Client: A methionine sits in a loop of my target, just after a cysteine and just ahead of a pair of arginines. The target is a rhodanese domain-containing protein from ray-finned fishes (Actinopterygii), possibly a single domain of it, and the binder is a nanobody.

The target sequence: CAKSDKDNISYEDLQVLLKENQNLVLVDVRSKGEVDNGHIPGSINIPLDTVESAFKLPPEDFKSKYGKTKPEKDSQDLVFHCQMGRRGETATKQARQLGYSKARNYAGGYMEWSKKQNK

The starting nanobody: QVQLQESGGGLVQAGGSLRLSCAASGQTDSIDMMGWFRQAPGKEREFVALILRFSSYTYYADSVQGRFTISRDNAETTVYLQMNSLKPEDTAVYYCAAYVDDEDFDPNRADYWGQGTQVTVSS

In silico complex, binder last:
């Protein structure tokens, strides 16, 4: 079917990473205004139109700007997400084109996250 | 622009089933989520179900949970609502809804609406 499990991460697996993996870099590619209205705790905000520039920064500049250590190119701990999946998929593809070959998309996005957290 | 066309409504006895379809046409590549709403006479339109395009996530109103199933054709922009165990209170006009560009998202304000299909459940 159309789902690419290699490129996606589930809500359940993301919850595990958030709890147990201190190396996780979870990138919310929504606008600042969207993030200010609610976000996944532990995520950093890199709006979609700045993702390519952000991941071209030297590691020290990335850390200074976003508060997280820039992931290595082979990191399994880089995850992107947005509201409903589209922007996160775009960001994941951009990151993979920059060499982050194991980047994944949380396709359920903040839509799924917020609904499941309010249960 | 996106056009939505519902089909599959009709008259059914309580306990019966119907399957609604919604076909999207036009600039459908921009659709990120589709869903169903319904409106009974004299009542406000209410949310029924939604499905995301980029994941398998679905979400339902409490009143239909376990009885209705939303699904989509993986190759097409057609969304279905399978309605089982229908009750007289399910009687309403059912509207297909589509959401584009997930910036400024509001789940209660779809970007596109269909014209509606009548579902009548007799006791």
């Amino acid at each position: 079917c159309a789902k690419s499990d290699k490129d996606n991460i589930s809500y359940e697996d993301l919850q595990v990473l958030l709890k147990e993996n201190q190396n996780l870099v979870l990138v919310d590619v929504r606008s600042k205004g969207e993030v200010d209205n609610g976000h996944i705790p532990g995520s950093i905000n890199i709006p979609l139109d700045t993702v390519e520039s952000a991941f071209k920064l030297p590691p020290e500049d990335f850390k200074s700007k976003y508060g997280k250590t820039k992931p290595e190119k082979d990191s399994q701990d880089l995850v992107f997400h947005c509201q409903m999946g589209r922007r996160g998929e775009t960001a994941t593809k951009q990151a993979r084109q920059l060499g982050y070959s194991k980047a994944r998309n949380y396709a359920g996005g903040y839509m799924e996250w917020s609904k499941k957290q309010n249960k | 622009q996106v056009q939505l066309q519902e089909s599959g409504g009709g008259l059914v006895q309580a306990g019966g089933s119907l399957r609604l379809s919604c076909a999207a046409s036009g600039q459908t590549d921009s659709i990120d989520m589709m869903g169903w709403f319904r409106q009974a006479p004299g009542k406000e339109r209410e949310f029924v179900a939604l499905i995301l395009r980029f994941s398998s996530y679905t979400y339902y109103a409490d009143s239909v949970q376990g009885r209705f199933t939303i699904s989509r054709d993986n190759a097409e922009t057609t969304v279905y609502l399978q309605m089982n165990s229908l009750k007289p209170e399910d009687t309403a006009v059912y509207y297909c809804a589509a959401y584009v560009d997930d910036e400024d998202f509001d789940p209660n304000r779809a970007d596109y609406w269909g014209q509606g299909t009548q579902v009548t459940v007799s006791s």

Consultant: That residue is the target's Met84. Numbering runs sequentially along each chain, with no antibody scheme, and every swap is in the nanobody. All the structures and outcomes here are model predictions, untested by experiment.

Client: What happens with aspartate 32 to tryptophan, in CDR1?

Consultant: It gives a far poorer predicted binder than the start. Asp32 lies against the target's Met84 and Arg86 and forms a salt bridge with the arginine. With tryptophan, no reliable binding pose emerges. Losing the charge pair and adding a bulky ring could both contribute.

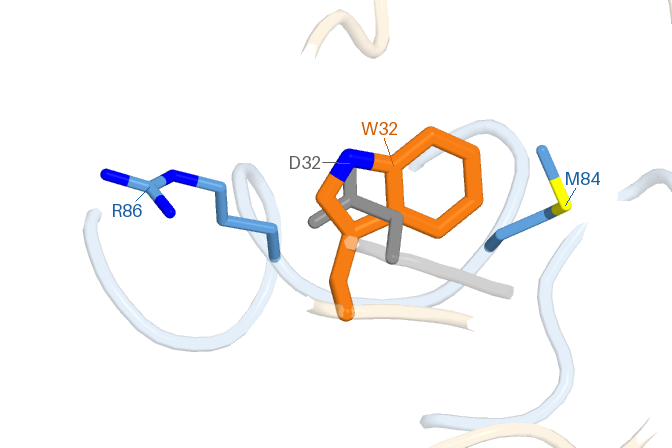
Aspartate 32 to tryptophan near target Met84 and Arg86, with the old side chain in gray, the new one in orange and target residues in blue. The close-ups each come from a single predicted structure, whose polar contacts are dashed; the description keeps to bonds found in a majority of the models.

Client: And phenylalanine 54 to tyrosine, in CDR2?

Consultant: That is predicted to diminish binding sharply. Phe54 rests on the target's Gly85, Arg86 and Glu89, whereas the tyrosine design cannot be placed with confidence. The only addition is a hydroxyl, so I infer that the ring's tip has little room or no good hydrogen-bond partner.

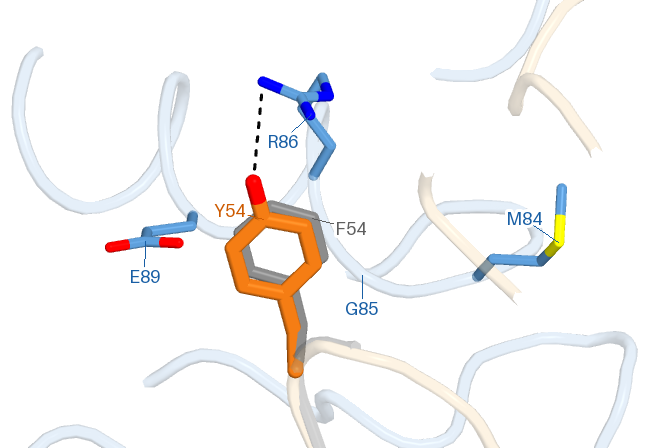
Phenylalanine 54 to tyrosine, with target Met84, Gly85, Arg86 and Glu89.

Client: What about proline 107 to leucine, in CDR3?

Consultant: This design is a better predicted binder. Pro107 has no consistent contact, and leucine only grazes the target's Lys115. Elsewhere in CDR3, Tyr99 now meets target Met84, and Glu103 meets target Ser31. Releasing proline's backbone constraint while supplying a larger hydrophobic side chain may let the loop settle differently. Leu107 is carried forward in the best design so far.

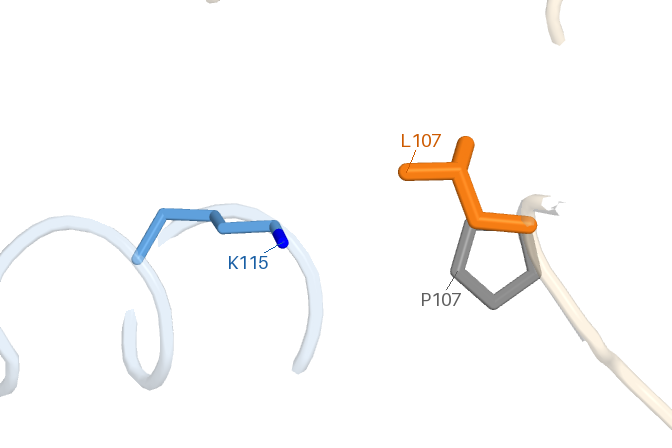
Proline 107 to leucine, with target Lys115.

Client: How does leucine 50 to asparagine fare, in CDR2?

Consultant: It is expected to reduce affinity. Leu50 brushes the target's Met111, and asparagine loses even that. The nanobody's Glu103 also leaves target Glu34. A polar amide probably suits the edge of a methionine patch less well than leucine, though such a light contact is only a partial explanation.

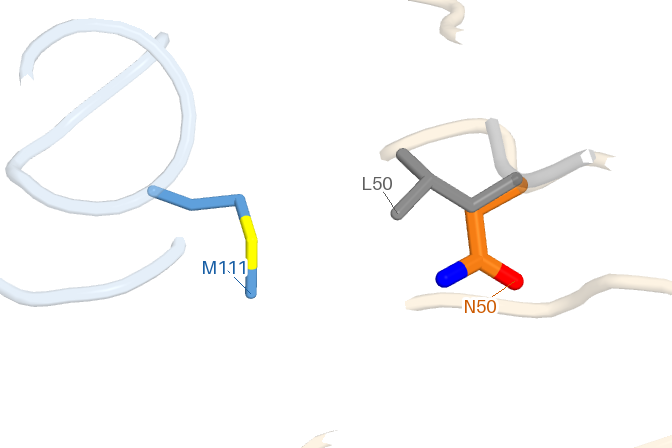
Leucine 50 to asparagine, with target Met111.

Client: Suppose CDR2 takes phenylalanine 54 to lysine together with serine 55 to glutamine?

Consultant: The pair makes a much poorer predicted binder. Phe54's packing and Ser55's contact with target Ala107 give way to an uncertain pose. Lysine replaces a flat ring with a positive charge near target Arg86, while glutamine needs more space than serine. Either could be responsible.

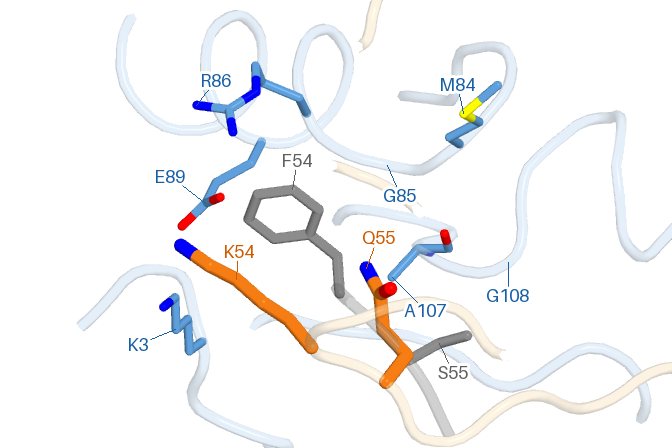
Phenylalanine 54 to lysine and serine 55 to glutamine, laid onto the earlier design's pose, with target Lys3, Met84, Gly85, Arg86, Glu89, Ala107 and Gly108.

Client: What of tyrosine 59 to serine in CDR2, with tyrosine 99 to aspartate in CDR3?

Consultant: Together they are predicted to diminish binding greatly. Tyr59 lies along the target's Lys115 and Lys119, hydrogen bonding to the latter, but serine hardly reaches Lys115. Tyr99 covers target Met84, while aspartate makes no lasting contact.

The nanobody's Met33 also loses both target methionines, 84 and 111, and its Asp101 loses Met84. New backbone hydrogen bonds from Ser30 and Ile31 to target Arg86, and closer packing of Leu50 on target Met111, do not compensate. Lost hydrophobic coverage is a plausible cause, but I cannot divide it between the swaps.

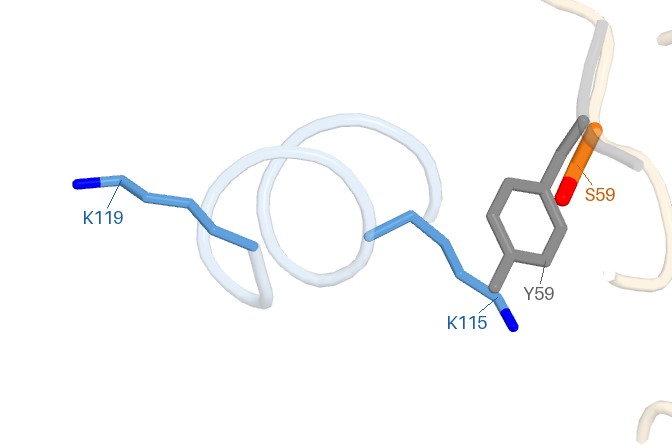
Tyrosine 59 to serine, with target Lys115 and Lys119.

Client: And serine 55 to glycine on its own?

Consultant: Expect it to reduce affinity substantially. Ser55 sits against the target's Ala107, which glycine only skims. That is a small contact change for so large an effect, so added flexibility in CDR2 may matter too.

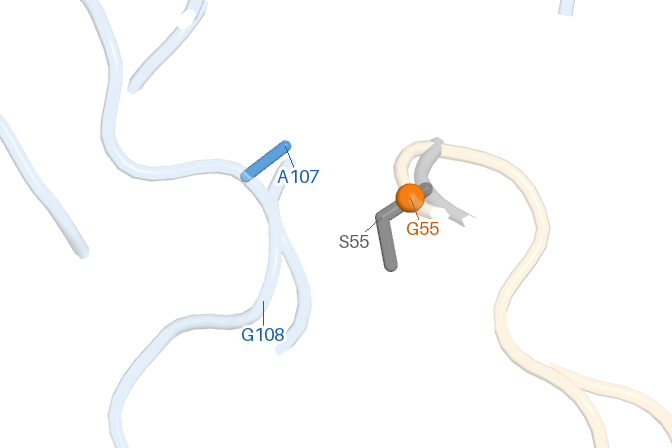
Serine 55 to glycine, with target Ala107 and Gly108.

Client: How about glutamate 103 to serine, in CDR3?

Consultant: That design is a poorer predicted binder. Glu103 touches the target's Ser31 and Glu34, placing two negative charges close together. Serine removes that pairing and keeps the Glu34 contact, but loses Ser31. The nanobody's Asp101 gains a hydrogen bond to the backbone of target Met84. With these mixed changes, the contacts do not clearly explain the decline.

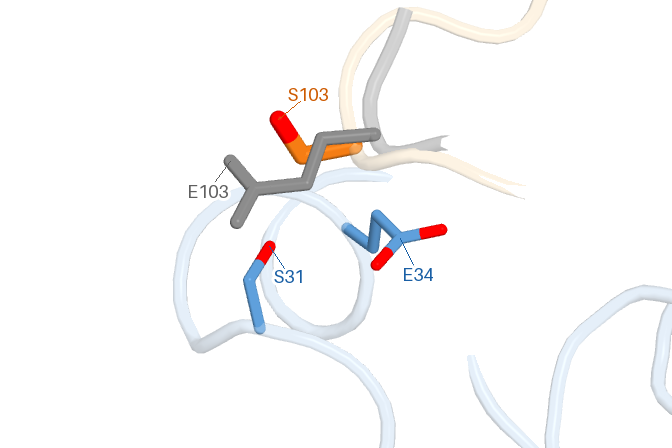
Glutamate 103 to serine, with target Ser31 and Glu34.

Client: What do tyrosine 99 to phenylalanine and aspartate 102 to lysine do, both in CDR3?

Consultant: They are predicted to diminish binding severely. In the best design so far, Tyr99 rests on target Met84, and Asp102 lightly touches target Glu34 and Arg87. The new design has no dependable pose. I suspect the positive lysine near Arg87, but the missing tyrosine hydroxyl cannot be ruled out.

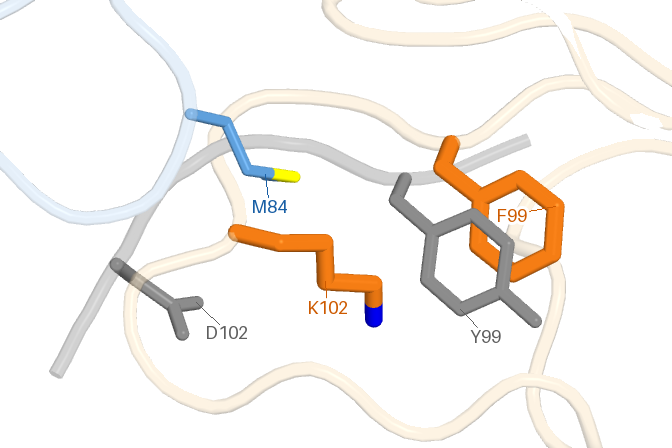
Aspartate 102 to lysine and tyrosine 99 to phenylalanine, with target Met84.

Client: And serine 30 to asparagine, in CDR1?

Consultant: Predicted binding is essentially unchanged. Both small polar residues make only glancing contact with the target's Arg86. The nanobody's Tyr99 slips off target Met84 without evident cost, suggesting that this contact is dispensable. Serine stays.

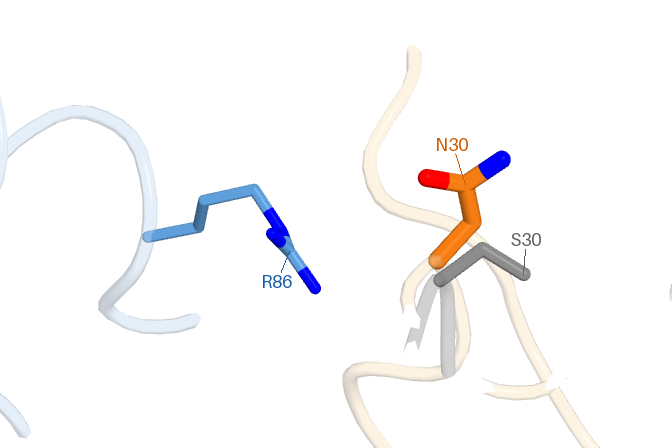
Serine 30 to asparagine, with target Arg86.

Client: What follows from tyrosine 57 to isoleucine, in CDR2?

Consultant: A far poorer predicted binder. Tyr57 lies against Glu112 and Lys116 on a target helix, and with isoleucine the pose becomes uncertain. A broad ring can cover the carbon stretches of those long side chains while presenting a hydroxyl to their polar surroundings. Short, branched isoleucine probably cannot substitute.

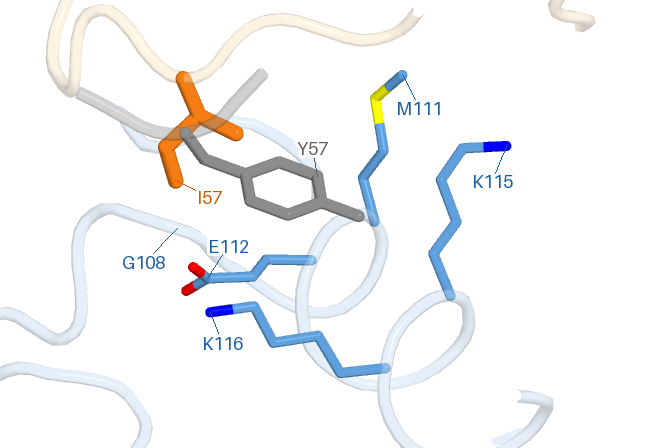
Tyrosine 57 to isoleucine, with target Gly108, Met111, Glu112, Lys115 and Lys116.

Client: What about aspartate 102 to glutamate, combined with glutamate 103 to serine?

Consultant: This pair is expected to enhance affinity. Where Asp102 only brushes the target, Glu102 nestles against its Cys82, Gln83, Met84 and Arg87. It hydrogen bonds to the backbone of target Met84 and Gly85 and forms a salt bridge with Arg87. Ser103 gives up target Ser31 and the like-charge pairing, merely grazing Glu34 and Arg87.

Elsewhere, the nanobody's Ser30 gains a backbone hydrogen bond to target Arg86, and Leu52 reaches target Met111. Tyr99 and Asp101 leave target Met84, and Asp101 loses its salt bridge to Arg87.

Since Ser103 alone is unfavorable in the same background, the gain depends on Glu102, possibly in cooperation with it. One extra methylene seems to carry the carboxylate into a loop where backbone amides and an arginine can hold it. Both swaps join the best design so far.

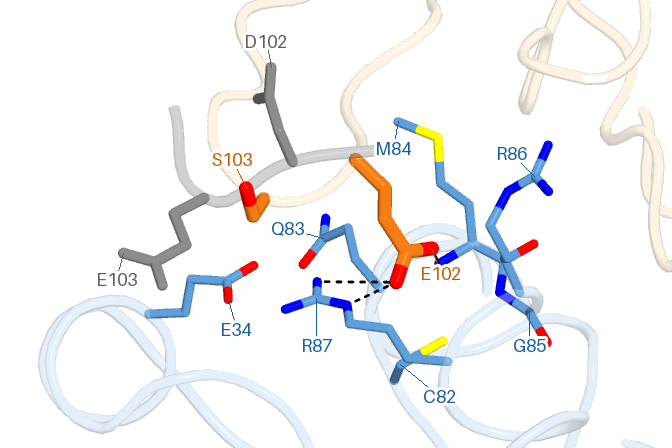
Aspartate 102 to glutamate and glutamate 103 to serine, with target Glu34, Cys82, Gln83, Met84, Gly85, Arg86 and Arg87.

Client: And methionine 33 to alanine in CDR1, with serine 103 to tyrosine?

Consultant: The design is about as good a predicted binder as before. Met33 contacts the target's Met84 and Met111, whereas alanine scarcely reaches Met84. Tyr103, however, rests on target Arg87 more fully than serine does.

Glu102 trades its contact with target Cys82 for a hydrogen bond to the Arg86 backbone. Tyr59 gains target Met111 and Phe105 gains Gln83, while Asp32 loses Met84 and Leu52 loses Met111. Gains and losses may cancel, or both swaps may matter little. Neither is kept.

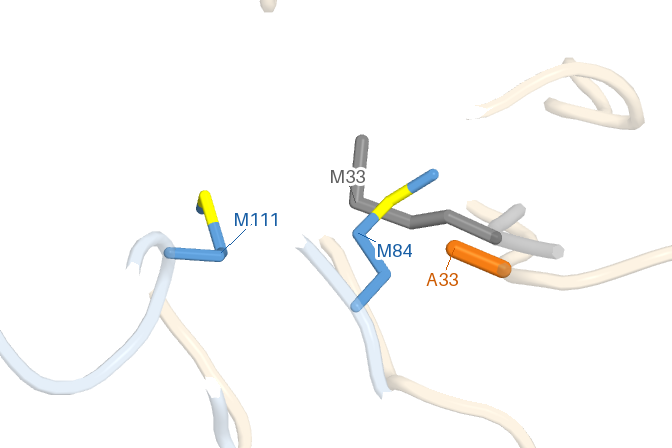
Methionine 33 to alanine, with target Met84 and Met111.

Client: How do serine 55 to glutamine and glutamate 102 to serine fare together?

Consultant: They are expected to reduce affinity drastically. No trustworthy pose remains to show what replaces Ser55 on target Ala107 or Glu102 in the Met84 loop. Serine lacks the reach and charge for glutamate's bonds, which could explain it. Yet Gln55 also appears in an earlier unfavorable pair, so it may contribute.

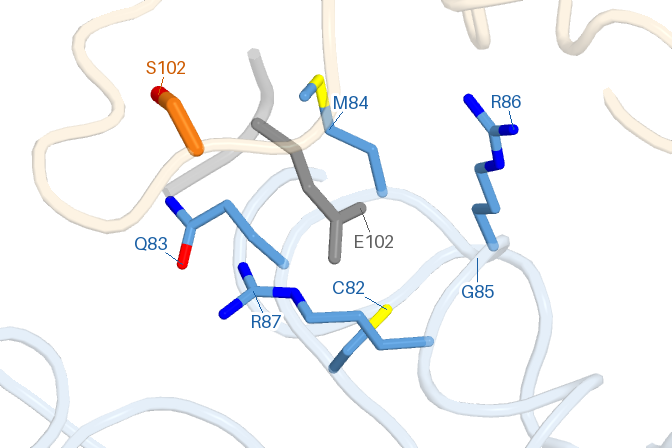
Glutamate 102 to serine, with target Cys82, Gln83, Met84, Gly85, Arg86 and Arg87.

Client: What about leucine 107 to valine?

Consultant: It yields a much poorer predicted binder. Leucine's faint contact with target Lys115 disappears, and the nanobody's Leu52 comes off target Met111. Those changes hardly account for the size of the drop. As leucine outperforms both proline and valine, its length and shape may support CDR3 in a way that simply removing proline does not.

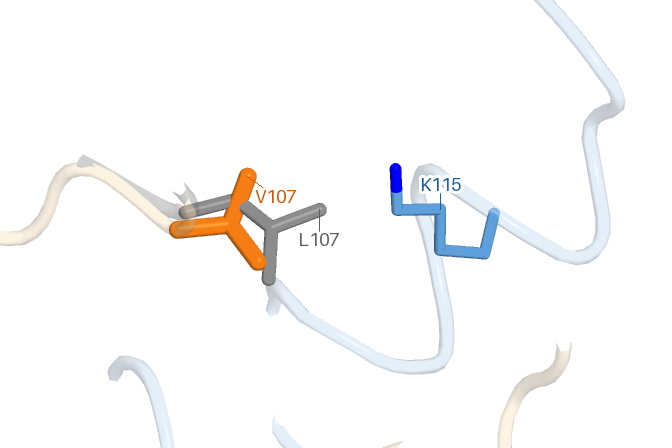
Leucine 107 to valine, with target Lys115.

Client: And leucine 52 to tryptophan in CDR2, with phenylalanine 105 to arginine in CDR3?

Consultant: That combination is predicted to diminish binding strongly. Leu52 fits against the target's Met84, Gly108 and Met111, and Phe105 covers the same two methionines. Afterward, the nanobody has no convincing placement. Tryptophan may overfill this patch, and arginine brings charge to a hydrophobic surface, but their effects cannot be separated.

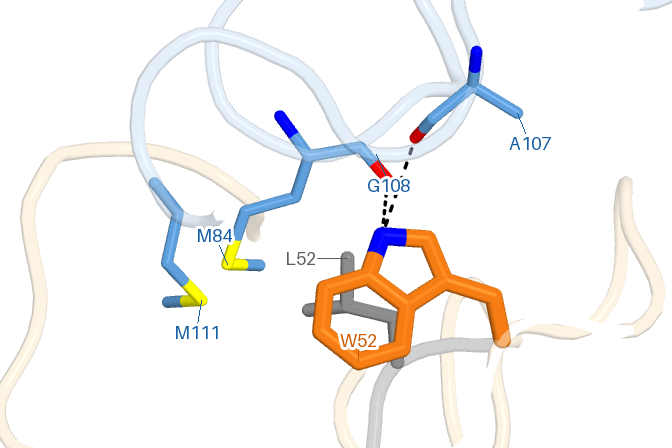
Leucine 52 to tryptophan, with target Met84, Ala107, Gly108 and Met111.

Client: What happens with phenylalanine 105 to methionine alone?

Consultant: It is expected to reduce affinity by a wide margin. Phe105's packing on target Met84 and Met111 again gives way to an unresolved pose. Methionine is hydrophobic too, so the position appears to need the breadth and rigidity of a ring, which can pair well with methionine sulfur.

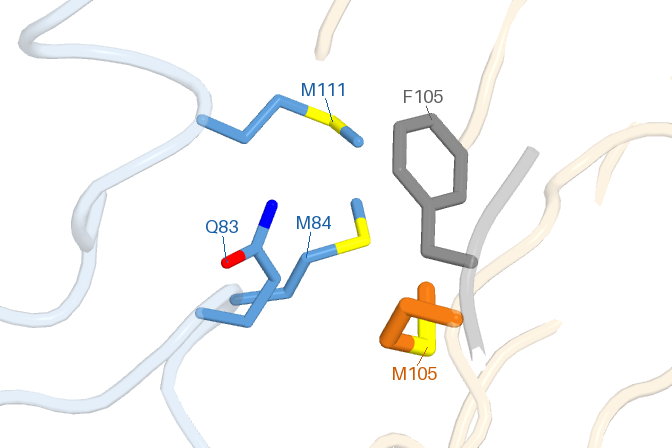
Phenylalanine 105 to methionine, with target Gln83, Met84 and Met111.

Client: And arginine 53 to serine, in CDR2?

Consultant: That is predicted to boost binding. Arg53 holds a positive charge close to the target's Arg86, while serine has no persistent target contact. The benefit most likely comes from relieving repulsion. Ser53 is carried forward.

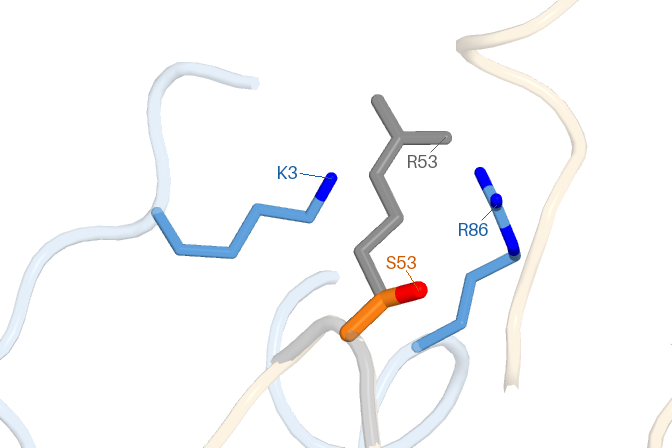
Arginine 53 to serine, with target Lys3 and Arg86.

Client: Which design comes out best overall?

Consultant: The one combining arginine 53 to serine, aspartate 102 to glutamate, glutamate 103 to serine and proline 107 to leucine. It is a far better predicted binder than the start, with a confidently modelled interface.

Its sequence: QVQLQESGGGLVQAGGSLRLSCAASGQTDSIDMMGWFRQAPGKEREFVALILSFSSYTYYADSVQGRFTISRDNAETTVYLQMNSLKPEDTAVYYCAAYVDESDFDLNRADYWGQGTQVTVSS

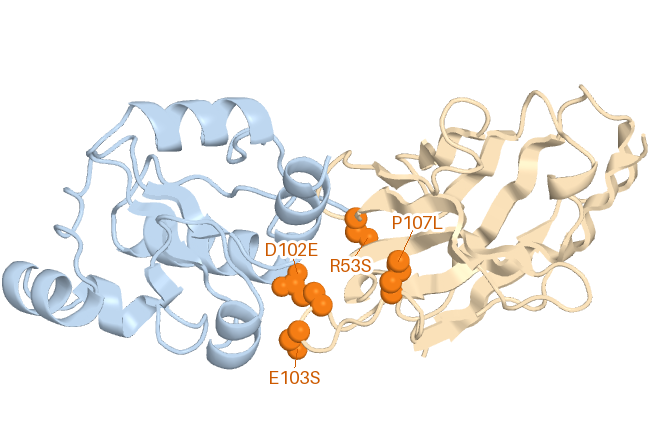
The whole final complex, with the target in pale blue, the nanobody in pale orange and the side chains that differ from the start as orange spheres.

Client: So what does this target want from a binder?

Consultant: The predictions favor acidic partners for its two arginines. The nanobody's Asp32 pairs with target Arg86, aided by backbone hydrogen bonds from Asp29 and Ser30. Glu102 has the length to engage both target Arg87 and the backbone of Met84 and Gly85.

They also favor hydrophobic cover for target Met84 and Met111, from aromatic Phe105 and from Leu52 and Met33, although Met33 may be replaceable. In CDR2, they prefer a plain phenyl ring at 54, serine at 55 against target Ala107, and tyrosines at 57 and 59 along the lysine-rich end of the target. Leucine is preferred at nanobody positions 50 and 107 despite little direct contact.

They argue against positive charge near the target's arginines, tryptophan at 32, asparagine at 50 and glycine at 55. Even conservative swaps, such as tyrosine at 54, methionine at 105 or valine at 107, carry a large predicted cost.